# A nanobody against a Streptomyces antibiotic biosynthesis monooxygenase

The target, the monooxygenase or a domain of it: MIIVHGTTHVAPESRDAFLEEAKGTIALSLAEAGCMAYTCSEDITRPGTFHWIEEWADLETFNAHADAAHHLDFIRALADSTRIIRSAPPSGTYFDAEPLDAQRRAAMGFSISSAPGHIPS

The starting nanobody: QVQLQESGGGLVQPGGSLRLSCAASGDISNALLLGWYRQSPGKQRELVATIVNGEPEIHVYSVKGRFTISRENAKNAWYLQMNSLKPEDTGVYYCHAIFGPYSKSWGQGTQVTVSS

Structure prediction before any mutation:
Amino acid sequence: MIIVHGTTHVAPESRDAFLEEAKGTIALSLAEAGCMAYTCSEDITRPGTFHWIEEWADLETFNAHADAAHHLDFIRALADSTRIIRSAPPSGTYFDAEPLDAQRRAAMGFSISSAPGHIPS
Amino acid sequence: QVQLQESGGGLVQPGGSLRLSCAASGDISNALLLGWYRQSPGKQRELVATIVNGEPEIHVYSVKGRFTISRENAKNAWYLQMNSLKPEDTGVYYCHAIFGPYSKSWGQGTQVTVSS
Repeated sequence: MIIVHGTTHVAPESRDAFLEEAKGTIALSLAEAGCMAYTCSEDITRPGTFHWIEEWADLETFNAHADAAHHLDFIRALADSTRIIRSAPPSGTYFDAEPLDAQRRAAMGFSISSAPGHIPS
Repeated sequence: QVQLQESGGGLVQPGGSLRLSCAASGDISNALLLGWYRQSPGKQRELVATIVNGEPEIHVYSVKGRFTISRENAKNAWYLQMNSLKPEDTGVYYCHAIFGPYSKSWGQGTQVTVSS
């Protein structure tokens, strides 16, 4: 599974326009084959900073998303200097990983419960 | 959770029209995406039309200008108007709704057959 962590910094005057564009691309990304998760969250300690979490079944489905028209249109909208203060298309940290189920976490000795945010088996 | 049911499929002659309806068991006002997919014989399921942020869009080039998507929030329903139907439009049509990353619903599918 391909996991992407990205960050977007948005000027205060661009916030409403960014939220509208982001909701659109989130909805269309979630409709793509292989999209397991696609979210954007505002950092409560840094207003105007948004964190992106994406989960893709494999590299093929991620590459199809990267080339999708709606995604490219969103990247272009982010480049509009009158709306958003950003220098480049989303860049971030990429991981190739699989979720650990509750049985594996217990066997490995995780000190936390199988709490929210983890995929159960 | 939200249950979806398609209606309006059937047999139609080339050049004819059909209106597909999707009825939801709950409120659709805050859906991230309302959509229609189709699966033609021997092919993978493809996205046909969506409403996102109140904006309708057609995603299959060959049906642009022939198909229209619309919604009625008061009835928890949305529609696919299919005009000038062609044999290649034959397939099973599915409605789909996305309310969040873990809140997606599919209908059972309705058969559309365009016979020449």

The site centres on a target helix carrying Lys23, Gly24, Ile26, Ala27, Leu28, Leu30 and Ala31, and continues through loop residue Cys35 to the strand residues Met36, Tyr38 and Thr39. Much of this surface is nonpolar. Numbering runs sequentially along each chain, without an antibody scheme. All structures and binding effects here are computed, and none is measured.

At the start, the nanobody's Leu33 and Val52 cover target Ala27 and Leu28, while Ile98 and Pro101 lie against target Leu30 and Thr39, respectively. Binder Tyr37, Asn53 and Lys104 hydrogen-bond to the target backbone at Ala31, Glu20 and Leu30, in that order.

## Threonine in place of Gly100

This CDR3 swap is predicted to improve binding greatly and becomes the running best. Glycine only grazes target Leu30, and threonine makes no lasting contact. The changes lie nearby: binder Pro101 gains packing on target Leu30, while binder Lys104 loses its packing and hydrogen bond there. Threonine allows fewer backbone conformations than glycine, so it may help by shaping the loop.

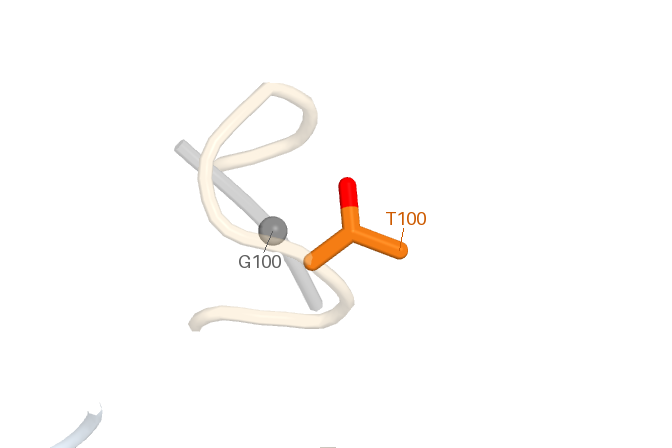
Threonine in place of Gly100, with the old residue gray and the new orange; target residues are blue in close-ups, but none is near enough here. In every panel, a dashed line is a polar contact in that particular model; the discussion ignores those that don't recur across predictions.

## Lysine in place of Pro101

All told, the lysine variant is predicted to bind much more weakly. Proline in CDR3 rests on target Leu30 and Thr39, whereas lysine leaves the nanobody without a reliable placement. A flexible, charged chain probably supplies neither the ring's compact surface nor its backbone restraint.

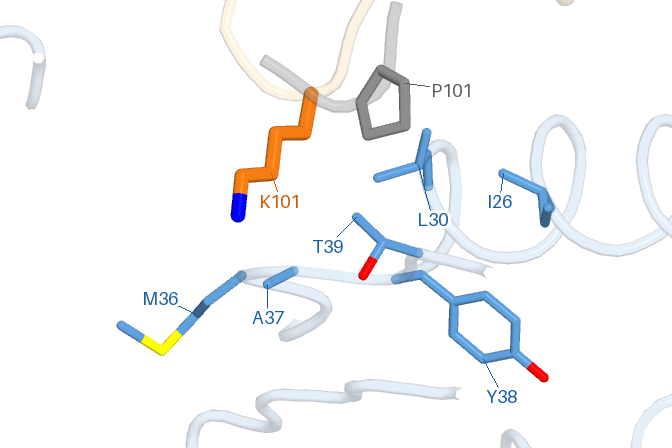
Lysine in place of Pro101, near target Ile26, Leu30 and Thr39.

## Phenylalanine in place of Leu32, glycine in place of Ile98

Predicted affinity for this pair falls far below the running best. Leu32 in CDR1 brushes target Ile26 and Ala27, and Ile98 in CDR3 packs against target Leu30 and Ala31. The variant has no dependable pose. Glycine removes a hydrophobic side chain and phenylalanine adds bulk, but their effects cannot be separated.

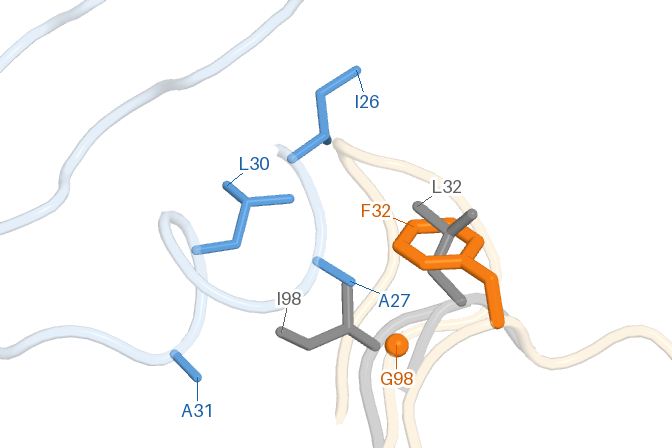
Phenylalanine 32 and glycine 98, overlaid on the earlier pose beside target Ile26, Ala27, Leu30 and Ala31.

## Histidine in place of Tyr102

Histidine here is predicted to weaken binding sharply. In the running best, this CDR3 tyrosine leans on target Thr39. Histidine keeps no steady contact, and binder Lys104 regaining its packing on target Leu30 does not compensate. The smaller, more polar ring probably covers the strand less well.

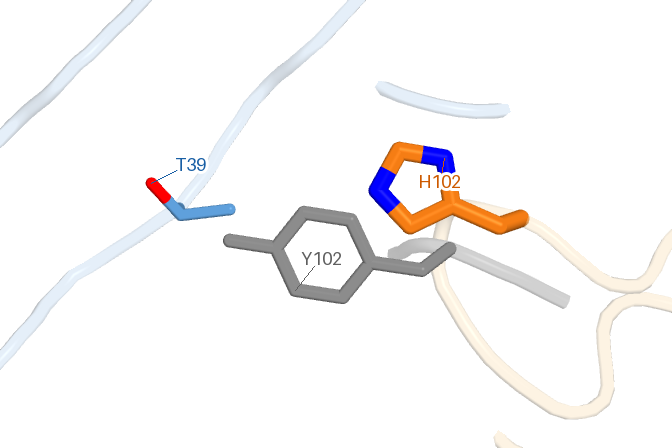
Histidine in place of Tyr102, beside target Thr39.

## Tryptophan in place of Leu33

The tryptophan variant is expected to bind much more weakly. Leucine in CDR1 fits against target Ala27 and Leu28, but with tryptophan no convincing complex emerges. Both side chains are hydrophobic, which suggests that size and shape matter against this helix.

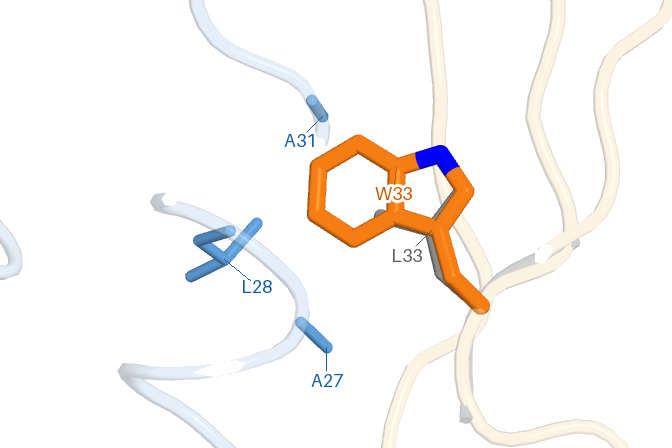
Tryptophan in place of Leu33, overlaid on the earlier pose beside target Ala27, Leu28 and Ala31.

## Serine in place of Leu32, leucine in place of Ile98

These swaps bring a steep predicted decline from the running best, and the docking becomes uncertain. Serine shortens the side chain that brushes target Ile26 and Ala27. Leucine keeps isoleucine's hydrophobicity but moves the branch facing target Leu30 and Ala31. Either change could be responsible.

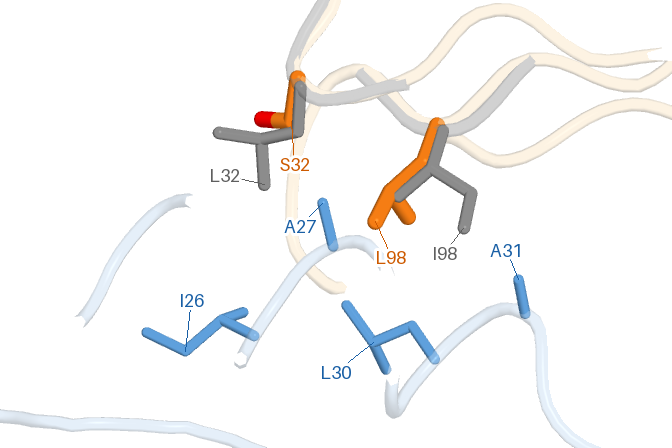
Serine 32 and leucine 98, overlaid on the earlier pose beside target Ile26, Ala27, Leu30 and Ala31.

## Phenylalanine in place of Pro101

Phenylalanine is predicted to weaken binding greatly. Proline's packing on target Leu30 and Thr39 gives way to an unsettled pose. Since a nonpolar replacement fares poorly too, proline's shape or stiffness probably matters.

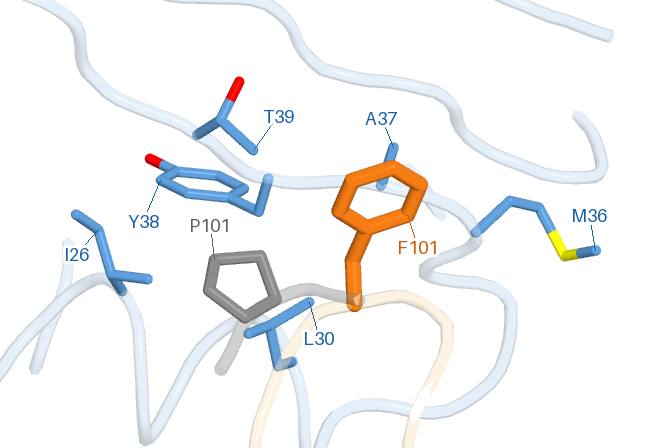
Phenylalanine in place of Pro101, near target Leu30, Tyr38 and Thr39.

## Histidine in place of Asn53

Overall, this variant binds far more weakly in the model. Asparagine in CDR2 hydrogen-bonds to the backbone of target Glu20, while histidine yields no trustworthy pose. Its ring may be hard to accommodate so near the target backbone.

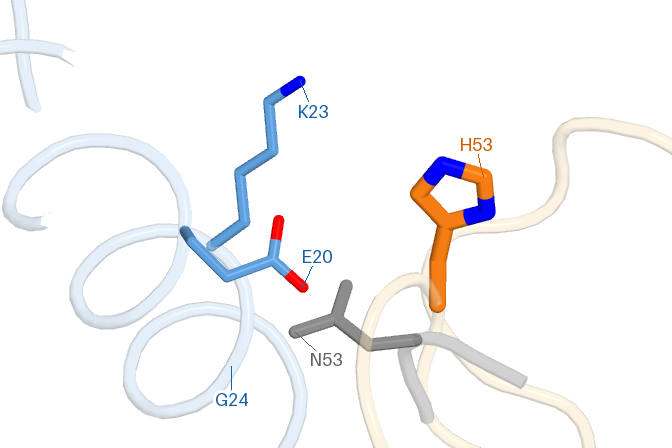
Histidine in place of Asn53, overlaid on the earlier pose beside target Glu20, Lys23 and Gly24.

## Aspartate in place of Asn53

With aspartate, computed affinity drops far below the running best, again without a reliable pose. Aspartate matches asparagine in size but brings a negative charge and cannot donate the hydrogen bond to target Glu20. A side chain this close may need to suit its surroundings chemically as well as sterically.

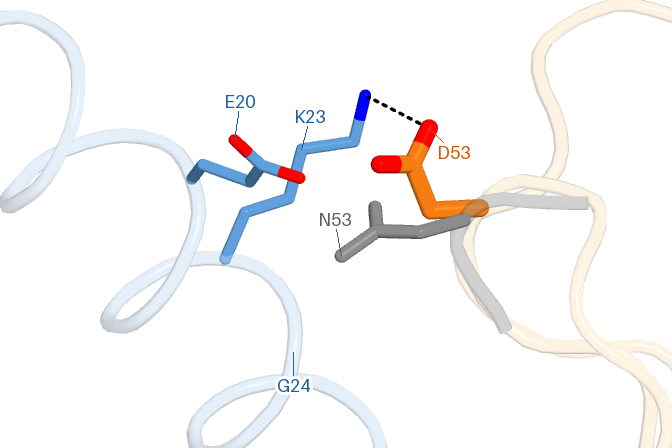
Aspartate in place of Asn53, near target Glu20, Lys23 and Gly24.

## Glutamine in place of Val52, valine in place of Pro101

Together these are predicted to weaken binding severely, and the nanobody's placement becomes unclear. Glutamine puts a longer, polar chain where CDR2 packs against target Gly24, Ala27 and Leu28. Valine removes the ring lying on target Leu30 and Thr39. With two contact points changed, neither can take the blame alone.

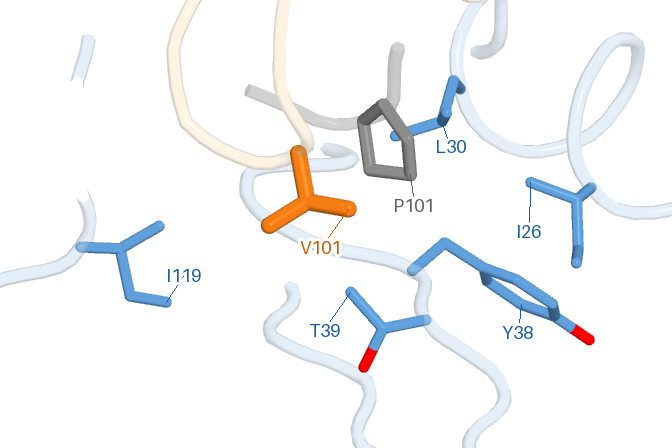
Valine in place of Pro101, near target Ile26, Leu30, Tyr38 and Thr39.

## Threonine in place of Asn53

The threonine variant is predicted to bind much more weakly. No dependable arrangement replaces asparagine's contact with target Glu20. Threonine is polar, but branching next to the backbone may fit this position poorly.

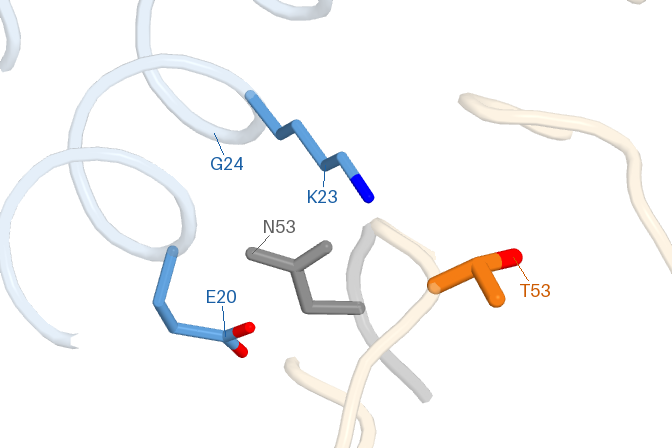
Threonine in place of Asn53, overlaid on the earlier pose beside target Glu20, Lys23 and Gly24.

## Glutamine in place of Thr50, arginine in place of Lys104

The modelled affinity of this pair is far below the running best, with no settled pose. Thr50 in CDR2 only skims target Leu28, and Lys104 in CDR3 skims target Leu30 and Cys35. Both swaps enlarge a side chain, but such light contacts do not explain the loss.

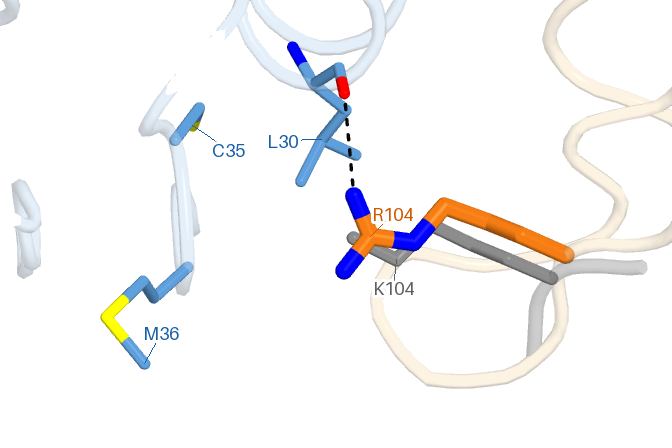
Arginine in place of Lys104, near target Leu30, Cys35 and Met36.

## Tyrosine in place of Leu32

Tyrosine is predicted to weaken binding sharply and leaves the docking in doubt. Leucine makes only glancing contact with target Ile26 and Ala27, yet this single swap shows the position is sensitive. Its medium-sized aliphatic shape may help seat CDR1.

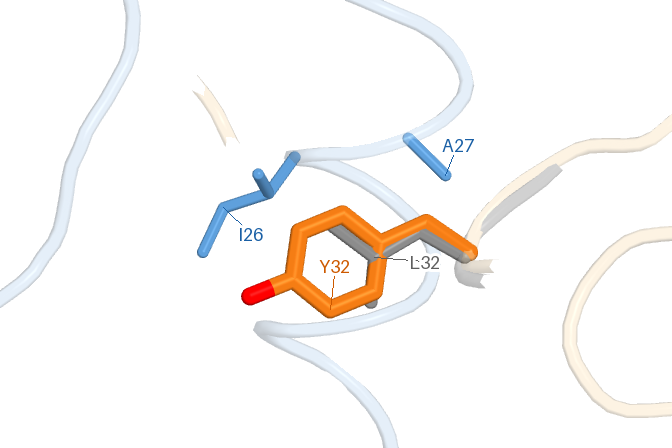
Tyrosine in place of Leu32, overlaid on the earlier pose beside target Ile26 and Ala27.

## Phenylalanine in place of Leu32, glycine in place of Leu33

All told, this variant is expected to bind far more weakly, and no clear pose remains. It enlarges the residue beside target Ile26 and removes the side chain covering target Ala27 and Leu28. Either could disrupt the fit of CDR1.

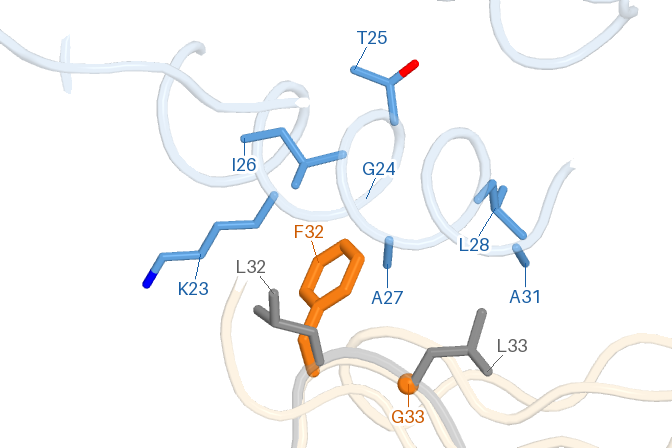
Phenylalanine 32 and glycine 33, overlaid on the earlier pose along target Lys23 to Leu28 and Ala31.

## Tryptophan in place of Thr50

This swap marks a large predicted decline from the running best. Threonine just reaches target Leu28, while tryptophan gives no credible placement. Both replacements tried here are larger, which hints at limited room.

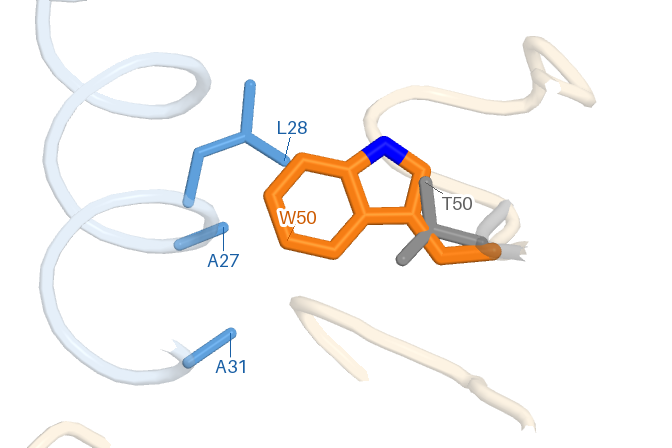
Tryptophan in place of Thr50, overlaid on the earlier pose beside target Ala27, Leu28 and Ala31.

## Isoleucine in place of Asn53

Isoleucine is predicted to weaken binding greatly. Asparagine's bond to target Glu20 is gone and the pose is unresolved. Like threonine, isoleucine branches near the backbone and may crowd this spot.

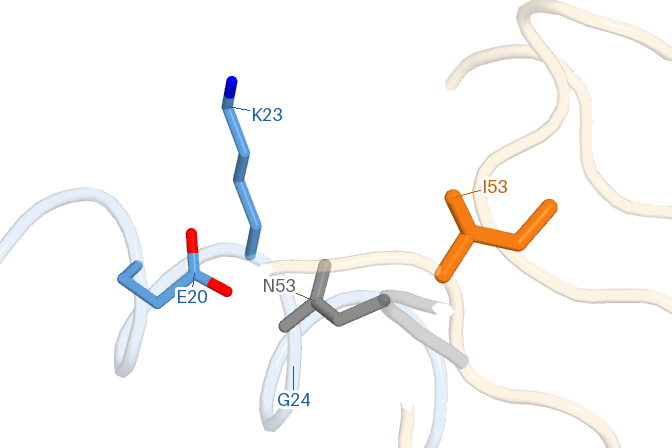
Isoleucine in place of Asn53, overlaid on the earlier pose beside target Glu20, Lys23 and Gly24.

## Arginine in place of Glu57

The arginine variant is predicted to bind more strongly and becomes the running best, keeping Thr100. Glutamate in CDR2 has no persistent target contact, whereas arginine lightly touches target Leu28 and His70. Its longer reach or reversed charge may help, though these contacts are too faint to say which.

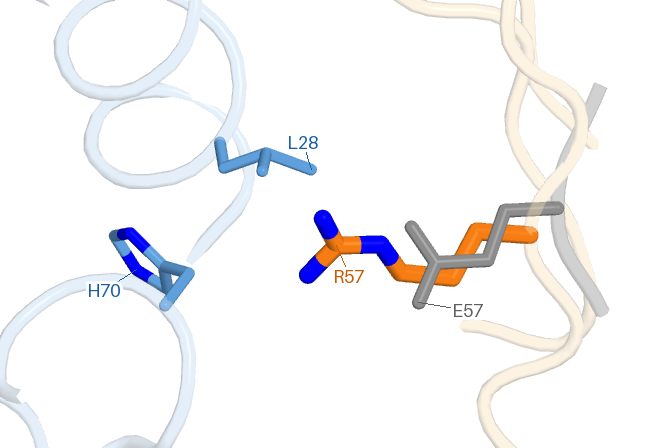
Arginine in place of Glu57, near target Leu28 and His70.

## Aspartate in place of Leu33

Predicted affinity with aspartate sinks far below the new running best. Leucine's packing on target Ala27 and Leu28 gives way to an uncertain pose. Burying a carboxylate there would be costly, and the tryptophan and glycine variants also fit a need for a medium-sized hydrophobic residue.

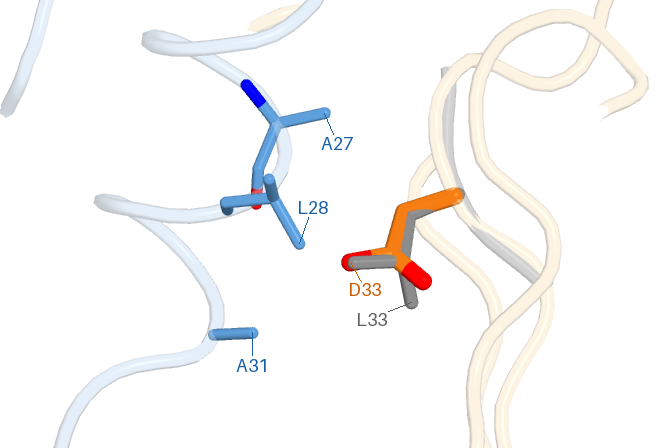
Aspartate in place of Leu33, overlaid on the earlier pose beside target Ala27, Leu28 and Ala31.

## Glycine in place of Asn53, arginine in place of Lys104

This pair is predicted to improve binding, and both swaps are kept. Glycine gives up the hydrogen bond to target Glu20 and makes no steady contact. Arginine grazes target Leu30, Cys35 and Met36, where lysine reached only Leu30, and binder Leu32 now packs on target Lys23.

The Glu20 bond is therefore dispensable in this setting. Glycine may avoid the poor fit of other side chains, or permit a backbone shape that asparagine also adopts readily. Neither swap is isolated, and Arg104 earlier appeared in a losing pair, so the credit stays shared.

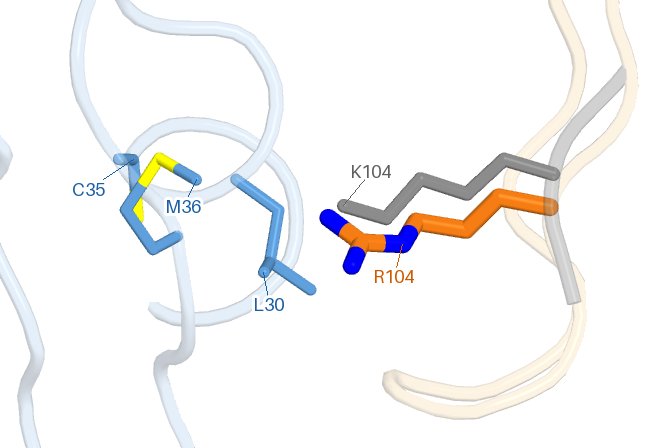
Arginine in place of Lys104, beside target Leu30, Cys35 and Met36.

## The overall best design

Its sequence is: QVQLQESGGGLVQPGGSLRLSCAASGDISNALLLGWYRQSPGKQRELVATIVGGEPRIHVYSVKGRFTISRENAKNAWYLQMNSLKPEDTGVYYCHAIFTPYSRSWGQGTQVTVSS

It carries Gly53, Arg57, Thr100 and Arg104 and is predicted to bind far better than the start, although the modelled interface is only moderately certain.

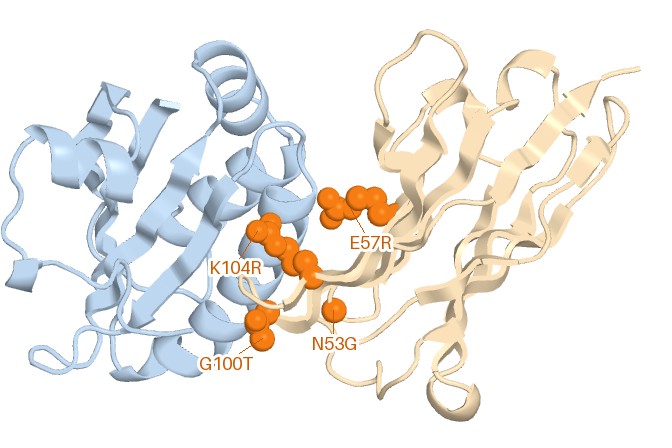
The final complex, with the target pale blue, the binder pale orange and the changed side chains as orange spheres.

## What this target wants

The predictions favor a close, aliphatic fit against the target helix: binder Leu32 on Lys23, Leu33 on Ala27, Val52 on Gly24, Ala27 and Leu28, and Ile98 on Leu30. Val52 and Ile98 were changed only in pairs, so their requirements are less certain. Binder Tyr37, never varied, keeps its hydrogen bond to the backbone of target Ala31.

In CDR3, the predictions favor a rigid proline at 101 across target Leu30 and Thr39, tyrosine at 102 on Thr39, and threonine over glycine at 100. They also favor arginine at 57, which ends up packed against target Leu28, and glycine at 53 together with arginine at 104.

They argue against large aromatics at binder positions 32, 33 and 50, an acid at 33, replacing Pro101, shrinking Tyr102 to histidine, and histidine, aspartate or a beta-branched side chain at 53.